The target was a DUF2087 domain-containing protein from Dermacoccaceae.

Target sequence: MTTPLERIVRREPRLATFVHDGRLTRIPRRPAVAAKLYAATAAELTPEVTMSETEINNLLRPIWSDVSTLRRALVDHGHLRRSADGSRYERSDSTGG

Starting antibody Fv, with its heavy chain (HC) and light chain (LC) each numbered sequentially: VH: EVQLLESGGDLIQPGGSLRLSCAASGVTISDYLMSWVRQAPGKGLEWVSIIYRSGRTYYADSVKGRFTISRDNSKNTLYLQMHSLRAEDTAVYYCARVNTLLVLDVWGKGTTVTVSS VL: DIVMTQSPSFLSASVGDRVTITCRASQGILNFLAWYQQKPGKAPKLLIQAANKLQSGVPSRFSGSGSGTEFTLTISSLQPEDFATYYCQQYDDYPFTFGQGTKVEIK

Folding the sequences together gives this model.
């Protein structure tokens, strides 16, 4: 059985240097490497499903312990849309239009 | 269908200020990162600035402290506020949409800024 | 800043020719390299991202290769609409610098 992080690294092998004992040790500092992490993380989310903040946090927690930072980065990089009141999230993608 | 239309380019004296606008249609710019790139007459492309959805920004050293990138989501418009203009700022200024991998996938038509005495 | 150097700066070619443009980075940028085409009086257009991934709607005669510090854009059979200036851009680290451009003109 594969974890979300194992699937992310299989998809983006260059991220392996940031993984130790099955855990992400830090967010990459170089912009394009970080963008790859966020894209690979977003690929683990179900498309066309609206989720609560708690549901998103539970999906992200196996990937990075500072869940709120990761969630905000996914929004900031255009992978998640957040409702005006902040209660709901959905995955953004180029085919969803 | 996605269109970016720059405006606000003008002839201005050194030391002056100017605000460029980029009106978007067919896309909601609050969903994307946005960028400015410029091109001096007869010269190549020069990256100027980027803005993230959170408002986080980065600038080329040549404009840092003089230019400010911003957006007004209610008007679906990106801005470049320019101060302390110099002759070397003379260029066509393009706005561009930035995709999730940080590449400029949609470009506007450009607006011309000329800084001359 | 990561300096991007294109060669040649200028290229004269005939319709049907195979054209190769080289882009060299001053440090390793993995595959974080894009290619753009700009025709006179027009805005640039994205051709390739991630060194070798063709954008939708770009003709298959365009291809990209390379990683690390050396990259190529190849046009397998030059067409009349391909006479333009081509720019590489690295997006590995800020500022996201462009090469100086390669102008492709008819012979």
């Amino acid at each position: 059985m594969t974890t979300p992080l194992e699937r992310i690294v299989r998809r983006e092998p260059r991220l392996a240097t940031f993984v130790h004992d099955g855990r992400l040790t830090r967010i990459p500092r170089r912009p394009a490497v970080a963008a790859k992490l966020y894209a690979a993380t977003a690929a683990e989310l179900t498309p066309e499903v609206t989720m609560s903040e708690t549901e998103i946090n539970n999906l992200l927690r196996p990937i990075w312990s500072d869940v709120s930072t990761l969630r905000r980065a996914l929004v900031d990089h255009g992978h998640l849309r957040r409702s005006a009141d902040g209660s709901r999230y959905e995955r953004s993608d180029s085919t969803g239009g | 269908e996605v269109q970016l239309l720059e405006s606000g380019g003008d002839l201005i004296q050194p030391g002056g200020s100017l605000r460029l606008s980029c009106a978007a249609s067919g896309v909601t710019i609050s969903d994307y990162l946005m960028s400015w790139v410029r091109q001096a007459p007869g010269k190549g492309l020069e990256w100027v600035s980027i803005i993230y959805r959170s408002g986080r920004t980065y600038y080329a050293d040549s404009v840092k402290g003089r230019f400010t990138i911003s957006r007004d989501n209610s008007k679906n418009t990106l801005y470049l506020q320019m101060h302390s203009l110099r002759a070397e700022d003379t260029a066509v200024y393009y706005c561009a949409r930035v995709n999730t991998l940080l590449v400029l996938d949609v470009w506007g038509k450009g607006t011309t800024v000329t800084v001359s005495s | 800043d990561i300096v991007m150097t294109q060669s040649p700066s200028f290229l004269s070619a005939s319709v049907g020719d195979r054209v190769t443009i080289t882009c060299r980075a001053s440090q390793g940028i993995l595959n974080f390299l894009a290619w753009y085409q700009q025709k006179p009086g027009k805005a640039p257009k994205l051709l390739i991202q991630a060194a070798n991934k063709l954008q939708s709607g770009v003709p298959s005669r365009f291809s990209g290769s390379g990683s690390g510090t050396e990259f190529t854009l190849t046009i397998s059979s030059l067409q009349p609409e391909d006479f333009a200036t081509y720019y590489c851009q690295q997006y590995d680290d800020y500022p996201f610098t462009f090469g100086q451009g390669t102008k492709v003109e008819i012979k």

All structures and binding outcomes described here were computed, not measured.

The first candidate, LC p.Tyr94Val, was predicted to be very harmful. Tyr94, in CDR-L3, had rested against Pro31 in a target helix, and with valine the complex could not be modelled reliably. Aromatic rings stack well on proline, so the shorter side chain may have removed an important support.

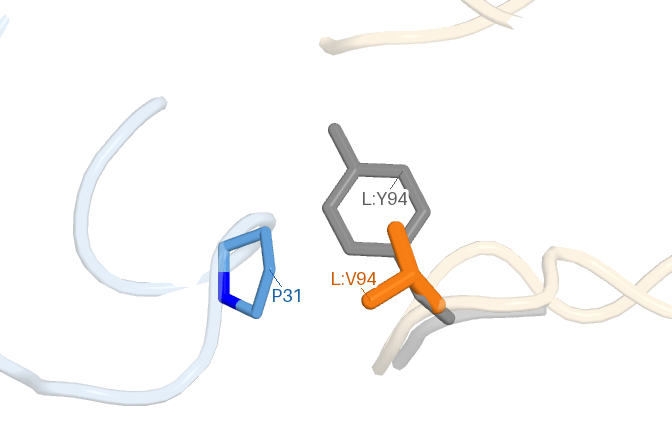
LC p.Tyr94Val beside target Pro31, with the old side chain in gray, the new one in orange and the target in blue. In every panel, a dashed line is a polar contact in that particular model; the text counts only contacts that most of the models share.

HC p.Ser54Asn, in CDR-H2, was expected to hurt. The serine had hydrogen-bonded to target Asp76 through both its backbone and its hydroxyl. Asparagine can also donate hydrogen bonds, but this candidate gave no dependable pose, leaving no contacts to explain the result.

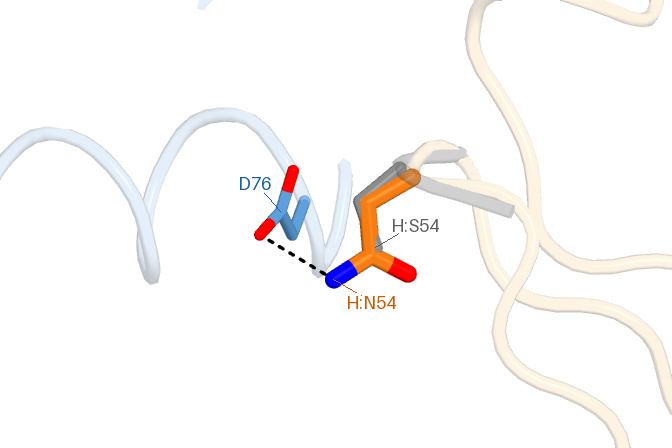
HC p.Ser54Asn next to target Asp76.

The predicted effect of HC p.Thr100Asp was neutral. This CDR-H3 threonine had lain against the target loop residues Gly78 and His79, while aspartate kept His79 and traded Gly78 for Thr95. The new charge found no salt bridge, and the starting design remained the baseline.

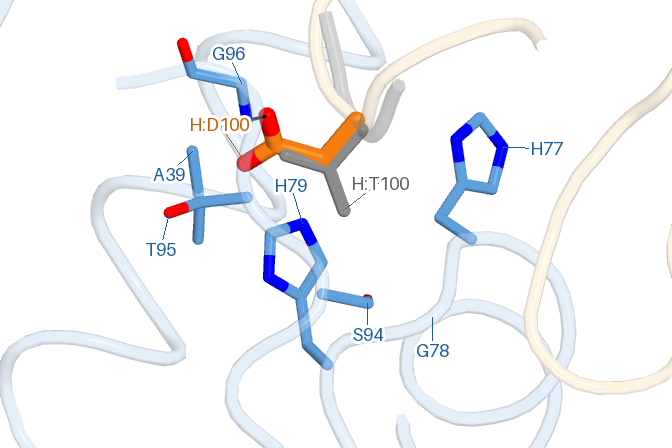
HC p.Thr100Asp among target Gly78, His79 and Thr95.

HC p.Arg53Leu was predicted to be helpful. The CDR-H2 arginine had hydrogen-bonded to the target backbone at Val75 and Leu80 and leaned on Val75 and Asp76. Leucine gave up Val75 and Leu80, but kept the contacts with Asp76 and added a hydrogen bond between their main chains. Elsewhere, HC Tyr32, Ser54 and Leu101 settled against target Ser94, Asp76 and Lys36 respectively, while LC Leu30 left target Arg14. The more compact side chain may have let the loop sit closer to the helix end, and this candidate became the baseline.

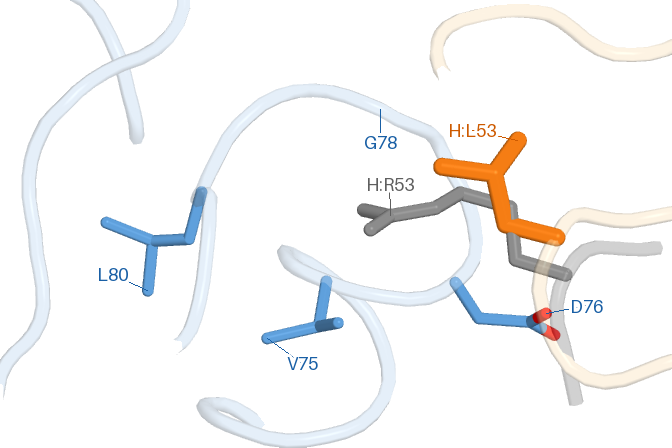
HC p.Arg53Leu with target Val75, Asp76, Gly78 and Leu80.

Next came LC p.Asp92Val, whose predicted effect was positive. The CDR-L3 aspartate had formed a salt bridge with target Arg30. Valine lay against that arginine instead and made a main-chain hydrogen bond with target Ala32. LC Leu30 returned to target Arg14, and the backbone of LC Gly28 bonded to Arg30. An exposed salt bridge often gains little over hydration of its two charges, so close packing and a backbone bond were plausibly worth more. Val92 was carried forward alongside HC Leu53.

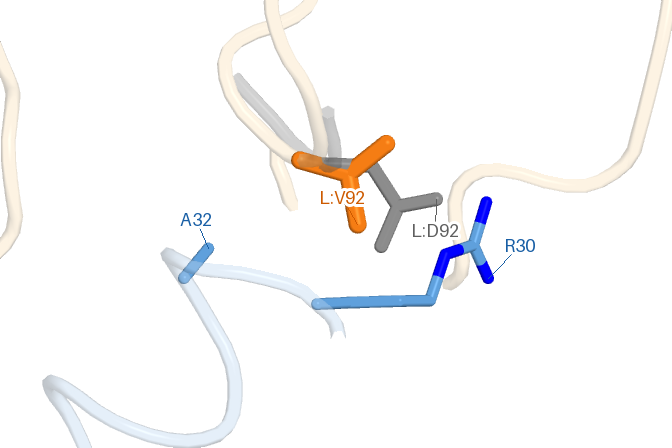
HC-paired light-chain replacement p.Asp92Val with target Arg30 and Ala32.

In CDR-H3, HC p.Leu102Met was predicted to be harmless, though no improvement. Methionine covered target Pro31 and Ala35 just as leucine had, while LC Asp93 exchanged its contact with Pro31 for a salt bridge to target Arg30. This nonpolar patch seemed to accept either medium-sized side chain, and leucine stayed.

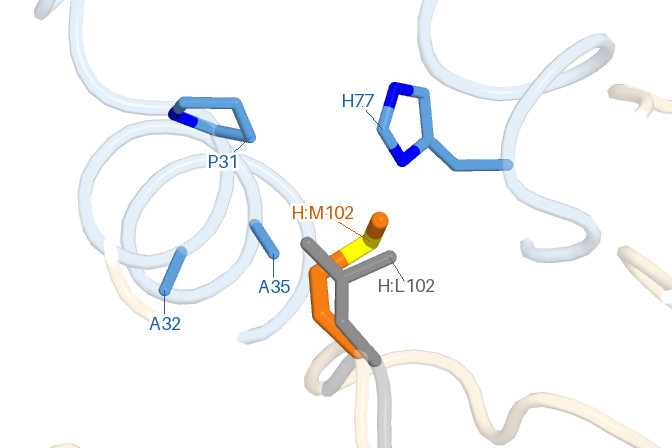
HC p.Leu102Met facing target Pro31, Ala32, Ala35 and His77.

At the same position, HC p.Leu102Trp was expected to hurt badly. Tryptophan retained target Pro31 and Ala35 and also reached His77, but HC Leu53 lost its main-chain bond with target Asp76. A large, rigid ring may have crowded a space that leucine and methionine fitted, disturbing the neighbouring CDR-H2.

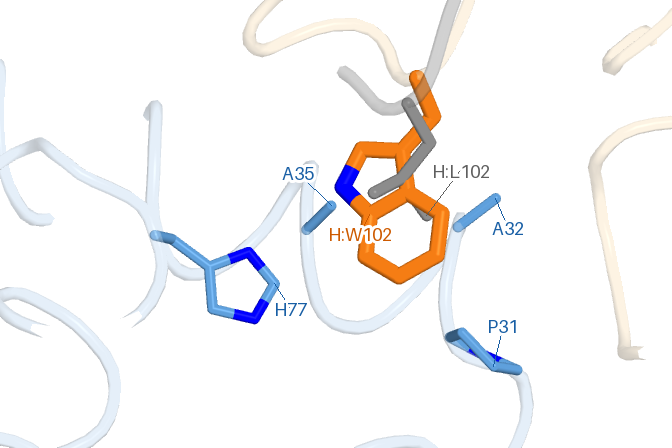
HC p.Leu102Trp facing target Pro31, Ala32, Ala35 and His77.

For HC p.Ser54Ala, the predicted effect was negligible. Alanine lost the hydroxyl's bond to target Asp76 but preserved the backbone bond and the packing. Meanwhile HC Leu53 met target Gly78, and HC Arg56 hydrogen-bonded to target His77. The hydroxyl therefore looked dispensable, at least in this baseline, which nonetheless kept its serine.

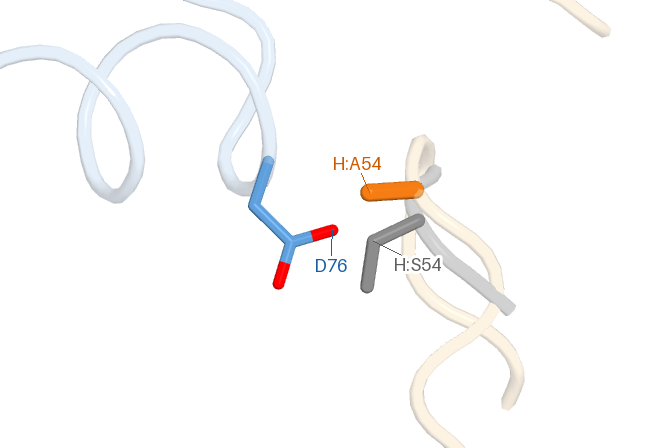
HC p.Ser54Ala next to target Asp76.

The double replacement HC p.Arg56Ile/p.Leu102Tyr was predicted to be severely harmful. Arg56, in CDR-H2, had formed a salt bridge with target Asp76, and Leu102 had covered target Pro31 and Ala35. No trustworthy pose emerged for the candidate. Losing the charge pair could have been responsible, as could another aromatic ring at HC 102, and the two could not be separated.

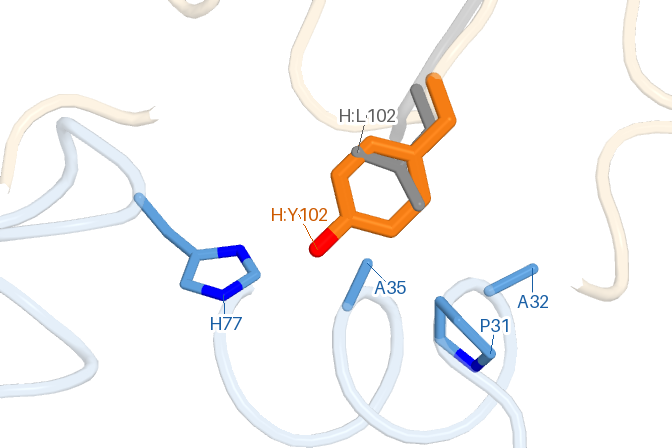
HC p.Leu102Tyr laid onto the earlier design's pose, with target Pro31, Ala32, Ala35 and His77.

HC p.Tyr32Arg/LC p.Asn31Arg was expected neither to help nor to hurt. In CDR-H1, Tyr32 had lain against target Ser94 and bonded to its backbone, whereas arginine only grazed Thr95 and Gly96. In CDR-L1, Asn31 had just brushed target Arg14, and its replacement put a positive charge beside that arginine. Neither change looked favorable, so the contacts did not explain the lack of a penalty. The pair was not kept.

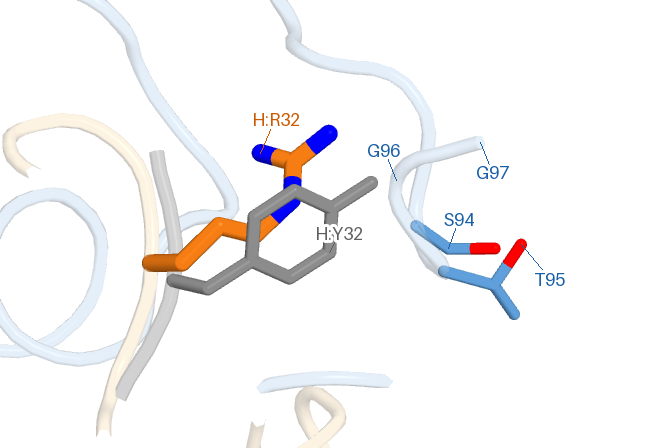
HC p.Tyr32Arg near target Ser94, Thr95 and Gly96.

HC p.Ser54Arg was predicted to be harmless and was not adopted. Arginine lacked the hydroxyl's bond but held the backbone bond to target Asp76, and it stretched along Arg72, Val75 and Asp76. The extra packing may have offset the like charge of target Arg72. As with alanine, HC Leu53 reached target Gly78 and HC Arg56 bonded to target His77. Since both a small and a long side chain were tolerated, size alone could not account for the asparagine result, which had also come from an earlier baseline.

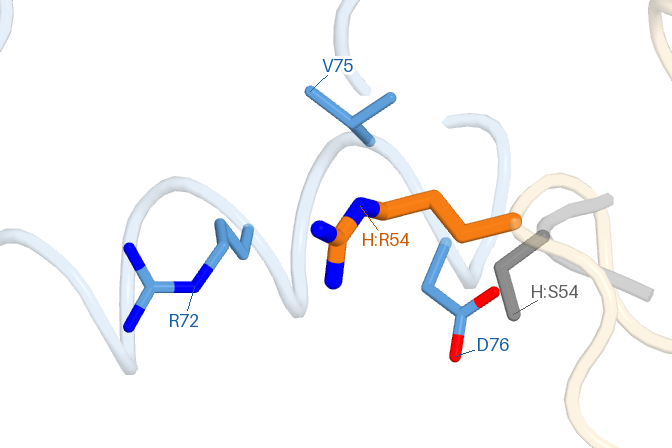
HC p.Ser54Arg with target Arg72, Val75 and Asp76.

With HC p.Leu53Ile the predicted effect was again neutral, and leucine remained. Isoleucine still touched target Asp76 and hydrogen-bonded to it through its own backbone, although the bond between the two main chains disappeared. That bond was apparently not essential, so its loss was unlikely to be the whole story behind HC Trp102.

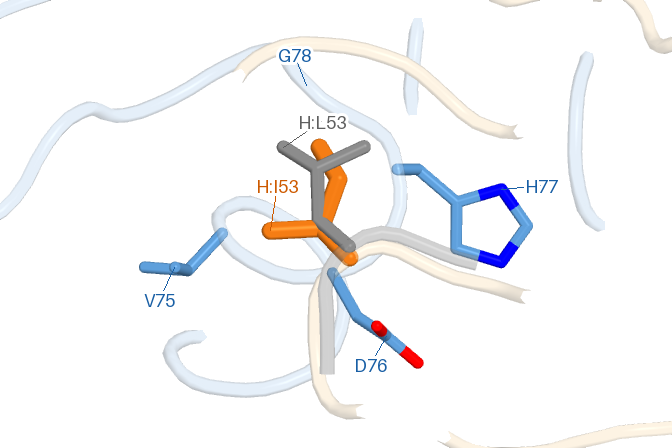
HC p.Leu53Ile with target Val75, Asp76, His77 and Gly78.

LC p.Tyr91Val had a strongly negative predicted effect. Both tyrosine and valine made only glancing contact with target Ala32, and LC Val92 even gained packing there, so the target contacts offered no explanation. This CDR-L3 position commonly lies against CDR-H3, and the ring may have been supporting the antibody's own loops.

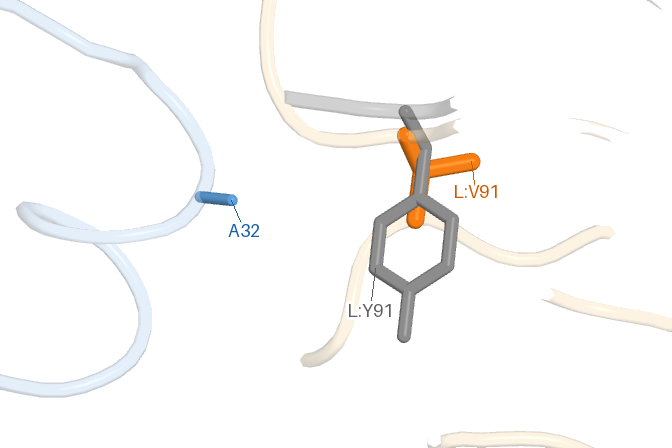
LC p.Tyr91Val near target Ala32.

HC p.Leu101Asp/LC p.Asn31Asp was expected to help. In CDR-H3, Leu101 had merely lain against target Lys36, whereas aspartate formed a salt bridge with it. In CDR-L1, the faint contact of Asn31 with target Arg14 likewise became a salt bridge, and LC Phe32 took over from LC Leu30 in packing against that arginine. Both acids complemented basic residues on the target's helices, a plausible source of the gain, although neither was tried alone. The pair entered the baseline together.

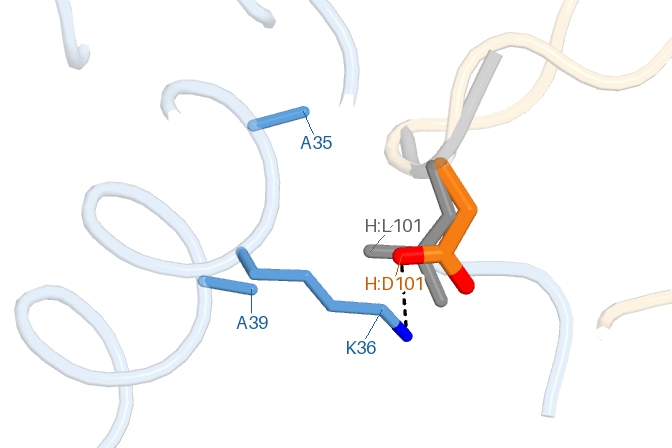
HC p.Leu101Asp with target Ala35, Lys36 and Ala39.

The predicted effect of HC p.Leu53Phe/LC p.Asp31Gly was negative. Phenylalanine kept leucine's interactions with target Asp76 and added Gly78, while glycine abandoned the salt bridge to target Arg14 and made no lasting contact. HC Tyr32 gained target Thr95 and the LC Leu30 backbone bonded to Arg14, but LC Lys53 came close to the like charge of target Lys36. The lost salt bridge was a reasonable suspect, though the bulkier ring could not be cleared. The baseline stood.

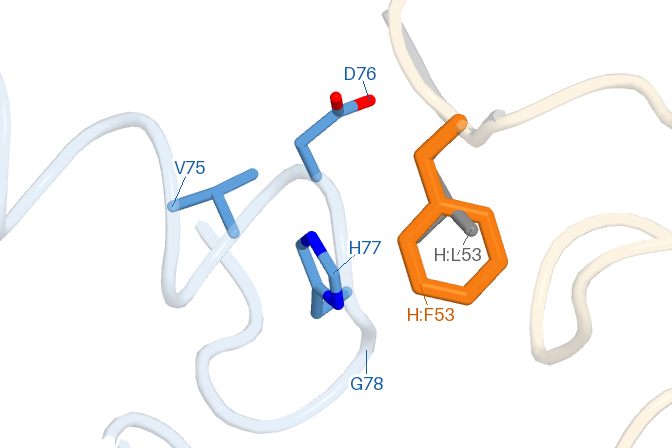
HC p.Leu53Phe with target Val75, Asp76, His77 and Gly78.

HC p.Tyr32His/p.Asp101Gln was predicted to be harmless, with no gain to justify keeping it. Histidine lost the tyrosine's contact with target Ser94 and found no stable substitute. Glutamine replaced the salt bridge to target Lys36 with a hydrogen bond and packing. Unless the two replacements offset each other, a neutral polar partner served that lysine about as well as an acid.

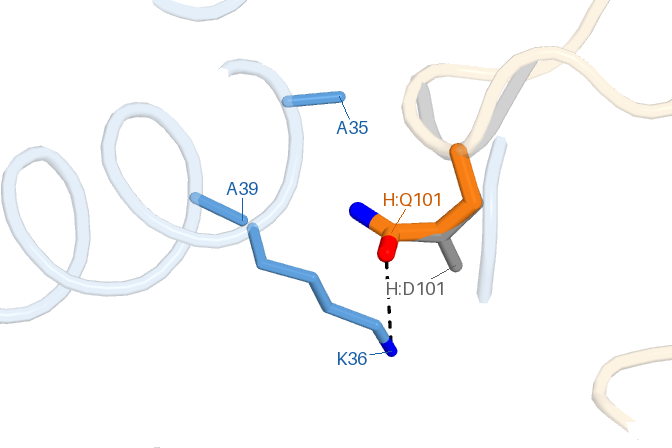
HC p.Asp101Gln with target Ala35, Lys36 and Ala39.

The best design thus carried HC p.Arg53Leu/p.Leu101Asp and LC p.Asn31Asp/p.Asp92Val. It was predicted to bind far better than the starting antibody, and its interface was modelled with confidence.

Final sequence: VH: EVQLLESGGDLIQPGGSLRLSCAASGVTISDYLMSWVRQAPGKGLEWVSIIYLSGRTYYADSVKGRFTISRDNSKNTLYLQMHSLRAEDTAVYYCARVNTDLVLDVWGKGTTVTVSS VL: DIVMTQSPSFLSASVGDRVTITCRASQGILDFLAWYQQKPGKAPKLLIQAANKLQSGVPSRFSGSGSGTEFTLTISSLQPEDFATYYCQQYVDYPFTFGQGTKVEIK

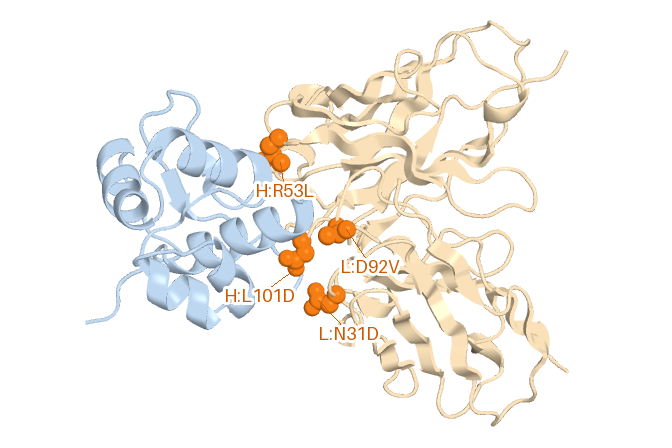
The final complex, with the target in pale blue, the antibody in pale orange and the side chains that differ from the start as orange spheres.

Taken together, the predictions favored a binder that held two neighbouring parts of the target. At the helix end bearing Asp76 and His77, they favored an aliphatic leucine or isoleucine over arginine at HC 53, with the backbone of HC 53 and 54 bonding to Asp76. Serine, alanine and arginine all suited HC 54. HC Arg56 supplied the salt bridge to Asp76, and HC Leu33 and Tyr52 covered His77, although none of these was replaced on its own.

Along target Arg30 to Ala35, the predictions favored nonpolar contact: leucine or methionine at HC 102, valine over aspartate at LC 92, and the tyrosines at LC 91 and 94, with LC Phe32 lying alongside. Around that patch they favored acids facing target Arg14 and Lys36, at LC 31 and HC 101 as a pair, with glutamine a possible alternative at the latter. The unchanged HC Asp31 similarly paired with target Arg81 in the final model. HC 32 and 100, near the target's C-terminal loop, appeared more forgiving.

The predictions argued against shrinking either CDR-L3 tyrosine to valine, placing asparagine at HC 54, or putting tryptophan at HC 102. They also disfavored HC Tyr102 combined with Ile56, and HC Phe53 combined with LC Gly31.